User: The target is a HIT domain-containing protein: MTCIFCQIAADQLPSAMVYRDPYCMAFMDVHPLGQGHLLLIPLAHVEKLEQLPTVVRQHLYQVFDTLLAAQRRAGFGVEGTHLIVNDGKATNQHIPHAHLHLVPRQRGDGLGFGMRMFMHFTGIFGRRTPLETLRRQALVIAAELDPQALENLAHRTSQLRAESA

The starting design is an 83-residue minibinder: GMEEIEEVLLKLEDMADEAGANGQQVPLPFIEEFERLIDKLADLVAANAGGMSKELQRQLKGFIQFFRDFLQEMEDKWAARNQ

Modelled complex:
Amino acid sequence: MTCIFCQIAADQLPSAMVYRDPYCMAFMDVHPLGQGHLLLIPLAHVEKLEQLPTVVRQHLYQVFDTLLAAQRRAGFGVEGTHLIVNDGKATNQHIPHAHLHLVPRQRGDGLGFGMRMFMHFTGIFGRRTPLETLRRQALVIAAELDPQALENLAHRTSQLRAESA
Amino acid sequence: GMEEIEEVLLKLEDMADEAGANGQQVPLPFIEEFERLIDKLADLVAANAGGMSKELQRQLKGFIQFFRDFLQEMEDKWAARNQ
């Protein structure tokens, strides 16, 4: 079975990318649970986060912090955000490539959000947002990535690559 | 079949978002249309049961009950406003 996230990471399928480094990438979910919904994936093909080296998992959390702040500065998730990992068959993990959902919430969205969560859980993914819309949102979020945080992440990835050499 | 079920689910999703934006204070025609779509969904699930896994059927039936509970909340708020 060909992994769709690996194809996206290899630039073989289009995406609305927000962030990329040697270890991971973030892009917009095409079936958003809420406006500004991001996916963060390791580039390595693993089904579960625990299969990644500890230092790579730690790096993902640092990228998550940077992405969350950018989402909120862009106006997504100011009232709150879910971090969700569907890890294993009991969670109905539909794509066997570890991914973290960053799902912004809005006041008054509970019923629609609950419905979208239920549809995602069942595999009836619902509305597909046009790629052009997602790319505009991705640009707005990417513009809010903190330059100092990006510099710190770049330094960390260089250290990780040097240690692997 | 499943295409028609998906179309009804998408319409219910849009209505659920609209109702939430209005604090579930919606006019009676909205409530009546929401009920009609829930009933249509229930009929579609029953009509297409032979082509679905038992797990999907159970999930959709649970989903229908979720919407009936929500429908009851909208009806209760309508009744409270129109005493």

Where do they meet?

Expert: Binder helices 1 and 3 lie against a target helix bearing L111, M115, R116, F118 and T122, and a loop bearing I124, G126 and R127. The site is largely hydrophobic, with two arginines that pair with binder E13, D14 and D17. All structures and outcomes here are computed, not measured.

User: Tell me whether G20D affects binding.

Expert: It seems to: predicted binding improves. Glycine in helix 1 only grazes target G108. Aspartate contacts target G108, D109 and L111 and hydrogen-bonds to the backbone of L111 and G112, plausibly capping the start of that helix. The pose shifts, and G20D enters the parent sequence, the best design so far, on which each trial builds.

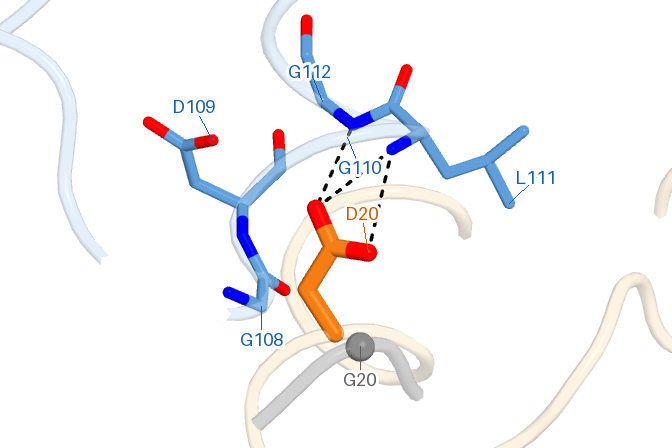
G20D near target G108 to G112, with the old residue gray, the new orange and the target blue. Only one of the repeated predictions is pictured each time, with dashes for its possible hydrogen bonds; a bond that most other predictions lack is treated as absent in the text.

User: True or false: D20S, F30V and F67M together would favor binding.

Expert: False; predicted binding is about the same, so the parent stays. Serine hydrogen-bonds to the backbone of target G108 instead, and binder V30 loses target L111 and M115. Binder M67 trades target F118 for L111, perhaps compensating.

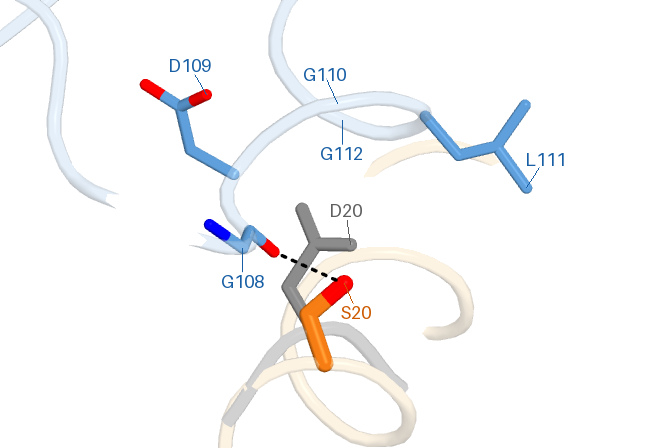
D20S beside target G108 to G112.

User: Does combining E13A, P27S and F70A hurt binding?

Expert: No, modelled binding is essentially unchanged, and the parent stays. Binder A13 loses the salt bridge to target R116, but the pose shifts and binder D14 takes it over, leaving target R127. Binder S27 makes no lasting contact, while A70 meets target L111.

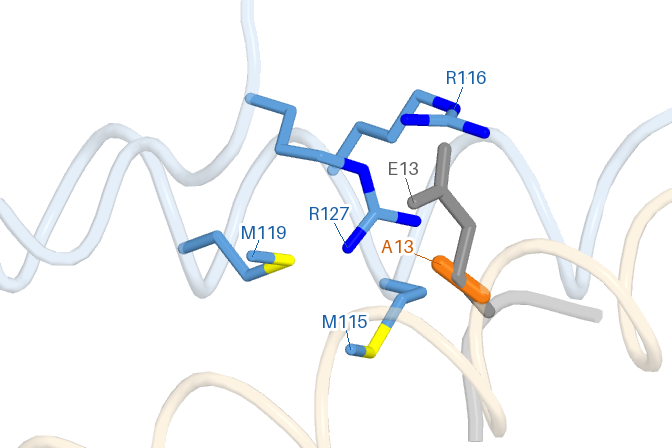
E13A with target M115, R116, M119 and R127.

User: Does binding get worse or better with A16I?

Expert: Much worse, the prediction says, so it is dropped. Binder A16 rests against target L111, and no reliable pose emerges with isoleucine. The branched side chain probably lacks room.

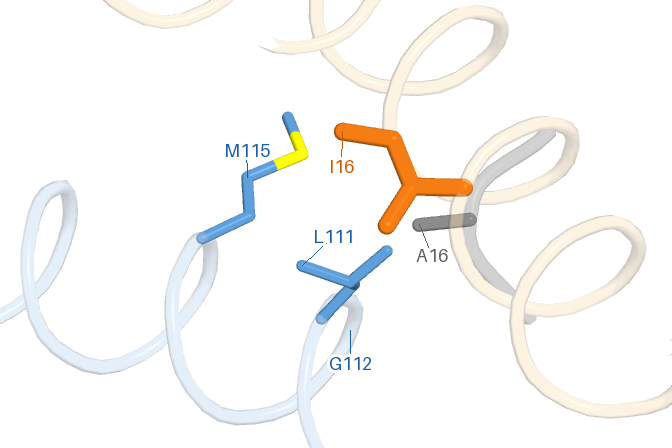
A16I with target L111, G112 and M115.

User: Summarise the binding consequence of D20N.

Expert: Greatly reduced predicted binding, with no dependable pose, so D20 stays. Asparagine is similar in size but neutral, and swaps an acceptor oxygen for a donor group, which may suit the backbone at target L111 and G112 poorly.

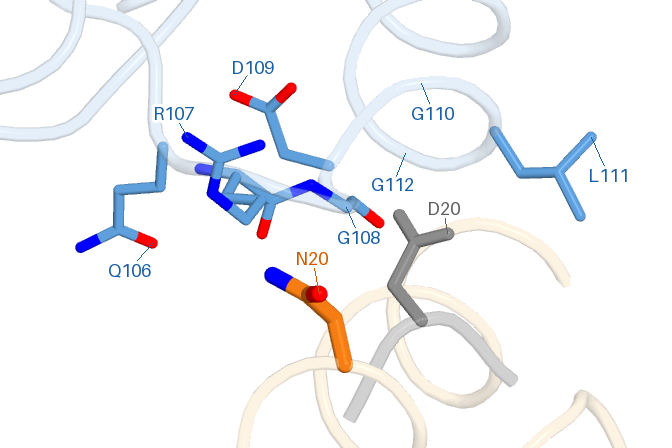
D20N beside target Q106 to G112.

User: Does the variant with E6Q, D14S and D17A bind less well than the parent sequence?

Expert: Yes, far less well in the prediction, and it is dropped. No pose is convincing. Binder E6 only brushes target G126, whereas D14 and D17 pair with target R127 and R116. Losing those salt bridges is a likely cause, though no change is isolated.

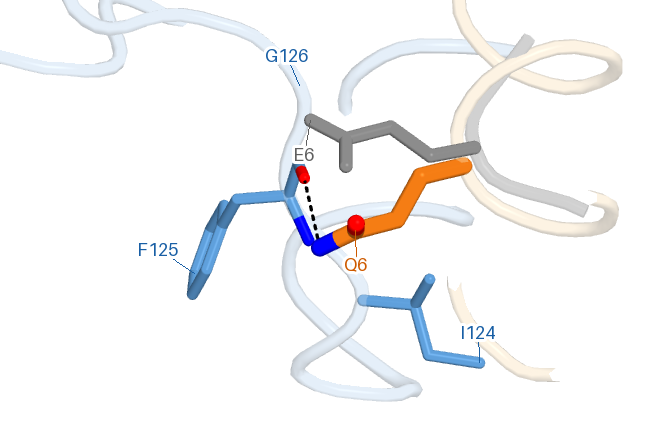
E6Q near target I124, F125 and G126.

User: Tell me whether L9V affects binding.

Expert: It doesn't appear to in the model, so L9 stays. Leucine touches target F118, M119 and I124; valine touches M115 and M119 in a shifted pose. Binder F63 gains target M115 and F118, possibly offsetting the smaller side chain.

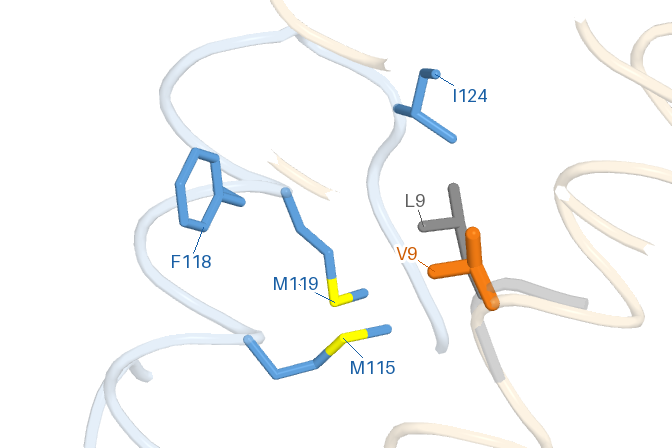
L9V among target M115, F118, M119 and I124.

User: True or false: L10W with D20I would favor binding.

Expert: False; the pair is predicted to disfavor it strongly and is dropped. Without a trustworthy pose, the cause is uncertain. Isoleucine cannot make the side-chain hydrogen bonds of binder D20, and tryptophan may crowd target G126 and R127.

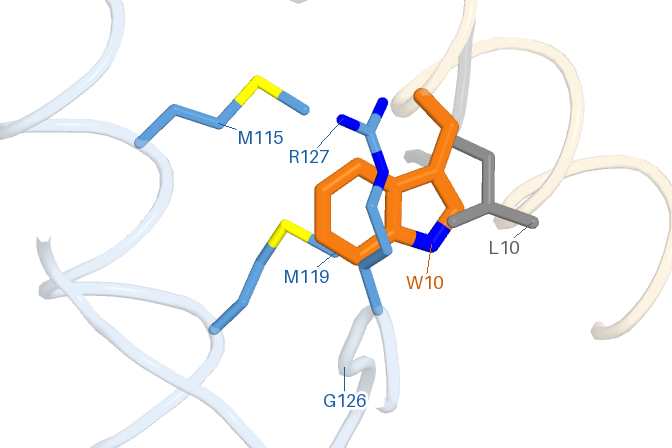
L10W with target M115, M119, G126 and R127.

User: Does L10Q hurt binding?

Expert: No, it helps greatly in the prediction and joins the parent sequence. Glutamine in helix 1 keeps contact with target R127 and leaves G126, while binder L9 and E13 gain target M115. A polar amide may suit the arginine's surroundings, but the contacts hardly explain so large a gain.

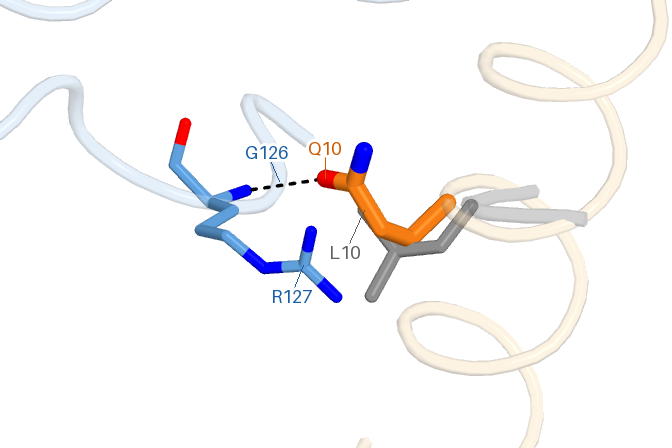
L10Q beside target G126 and R127.

User: Does binding get worse or better with I5E, L9F and L12K?

Expert: Much worse, by prediction, so the parent stays. In the parent, binder L9 touches target M115 and I124, binder L12 skims target M115, and binder I5 has no stable contact. The variant has no reliable pose; added bulk and two charges may disrupt helix 1 packing.

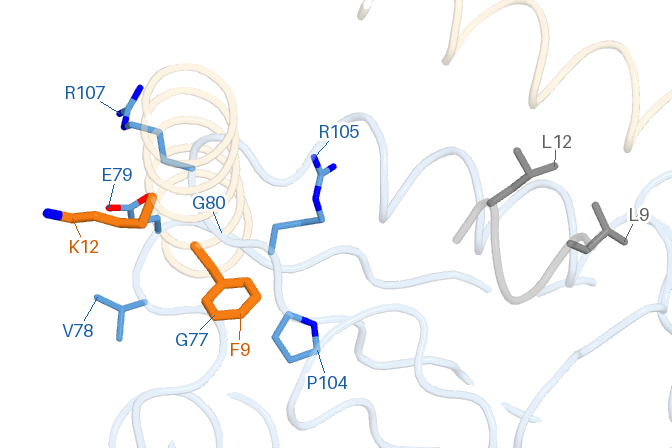
L9F and L12K laid onto the parent's pose, with target G77 to G80, P104, R105 and R107.

User: Summarise the consequence of L9F, E55P and F63L.

Expert: Sharply reduced predicted binding, so none is kept. Binder F9 trades target I124 for F125, and binder L63 keeps target F118 but loses M115. Binder position 55 makes no steady contact either way, though proline could distort helix 3. Any of them may contribute.

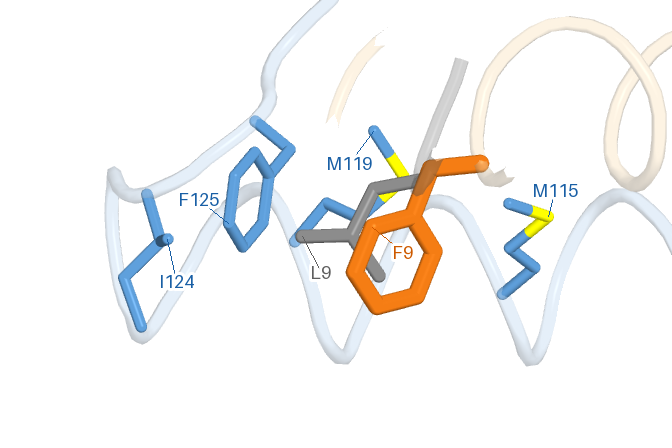
L9F with target M115, M119, I124 and F125.

User: Does the variant with E13V, A16S and D20A bind less well than the parent?

Expert: Yes, far less well as modelled, and it is dropped. No credible pose remains. The changes remove side chains that bond to target R116 and the L111 and G112 backbone, and put a hydroxyl where alanine meets L111. These costs may add up.

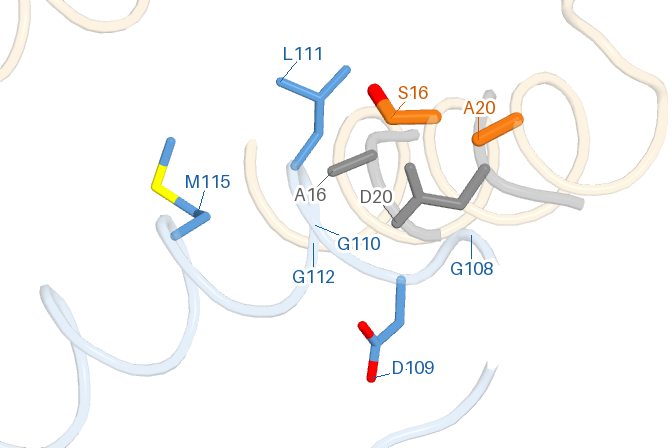
D20A and A16S near target G108 to G112 and M115.

User: Does E6K with L60F hurt binding?

Expert: No, it is predicted to help, and both are carried forward. Binder K6 touches target I124 as glutamate does. In helix 3, F60 keeps target F118 and also reaches I124. The larger ring may fill that hydrophobic patch better, but neither change is tested alone.

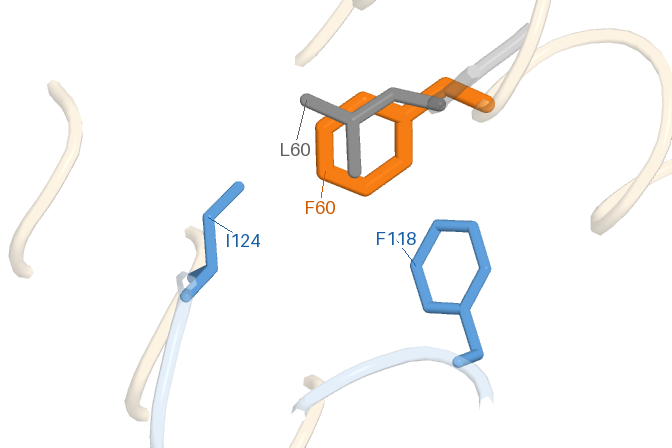
L60F with target F118 and I124.

User: Tell me whether E55W, F66W and F70A together affect binding.

Expert: They seem to: computed binding improves, and all three join the parent sequence. Two helix 3 positions without steady contacts now engage: W55 with target N92, F121 and T122, and W66 with target L111 and G114. Binder A70 largely withdraws from target L111. The broad rings plausibly bury more surface, though the credit belongs to the set.

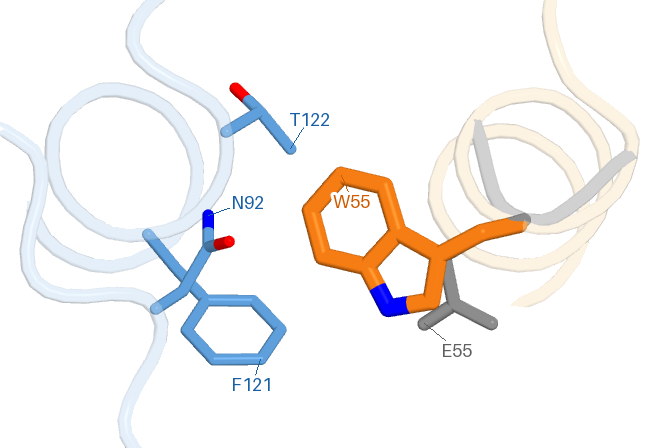
E55W with target N92, F121 and T122.

User: True or false: Q10L with M74F would favor binding.

Expert: False; binding is expected to be about the same, so the parent stays. Leucine loses glutamine's hydrogen bond to the target R127 backbone but regains G126, while binder F74 settles against target L111. Given the earlier L10Q result, F74 or the intervening changes may be compensating.

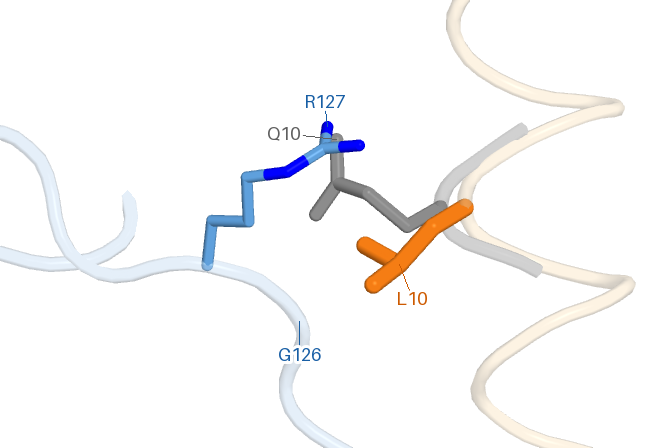
Q10L beside target G126 and R127.

User: Does F63H hurt binding?

Expert: No, predicted binding is essentially unchanged, and F63 stays. Both rings contact target M115 and F118 from helix 3, suggesting that a more polar flat ring can serve here.

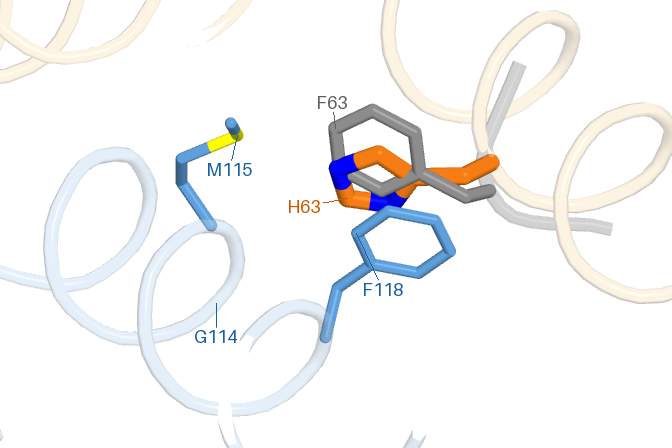
F63H with target G114, M115 and F118.

User: Does binding get worse or better with E13F?

Expert: Much worse in the model, so E13 stays. Phenylalanine touches target M115, R116 and M119 but forms no salt bridge with R116. Since alanine is tolerated in an earlier combination, bulk beside the arginine may matter as well as lost charge.

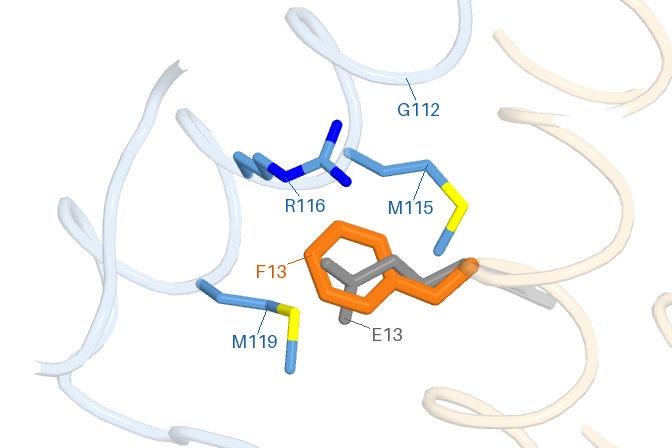
E13F with target G112, M115, R116 and M119.

User: Summarise the binding consequence of D39N.

Expert: Essentially unaltered predicted binding, so the parent stays. Neither side chain at this helix 2 position has a lasting target contact.

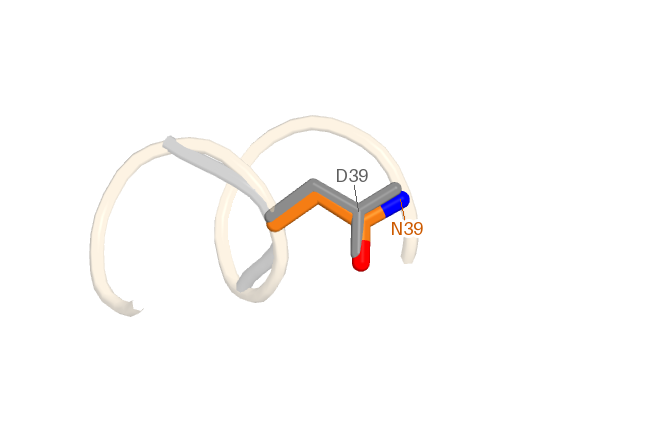
D39N, with no target residue close enough to draw.

User: Which design is best overall?

Expert: The one carrying E6K, L10Q, G20D, E55W, L60F, F66W and F70A. It has a confidently modelled interface and is predicted to bind far better than the start.

Its sequence is: GMEEIKEVLQKLEDMADEADANGQQVPLPFIEEFERLIDKLADLVAANAGGMSKWLQRQFKGFIQWFRDALQEMEDKWAARNQ

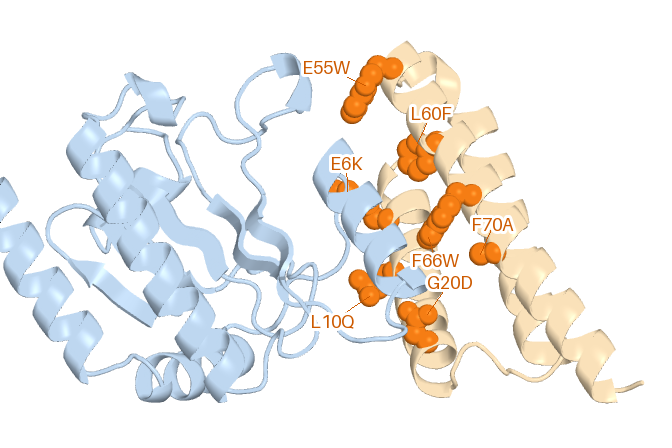
The final complex, with the target pale blue, the binder pale orange and side chains that differ from the start as orange spheres.

User: What does this target want from a binder?

Expert: In helix 1, the predictions favor precise polar partners: D20 for the backbone of target L111 and G112, acidic E13 and D17 for target R116, and Q10 and D14 for target R127. Between them, binder position 16 suits a small alanine, and position 9 leucine or valine.

In helix 3, they favor aromatic coverage: W55 at target F121 and T122, F60 at target F118 and I124, a ring at position 63 over target M115 and F118, and W66 and F67 at target L111.

They disfavor bulk at binder positions 13 and 16 and asparagine at 20. With less certainty, because these changes come in groups, they also disfavor removing both D14 and D17, hydrophobic residues at 20, phenylalanine at 9, charges at 5 and 12, and proline in helix 3.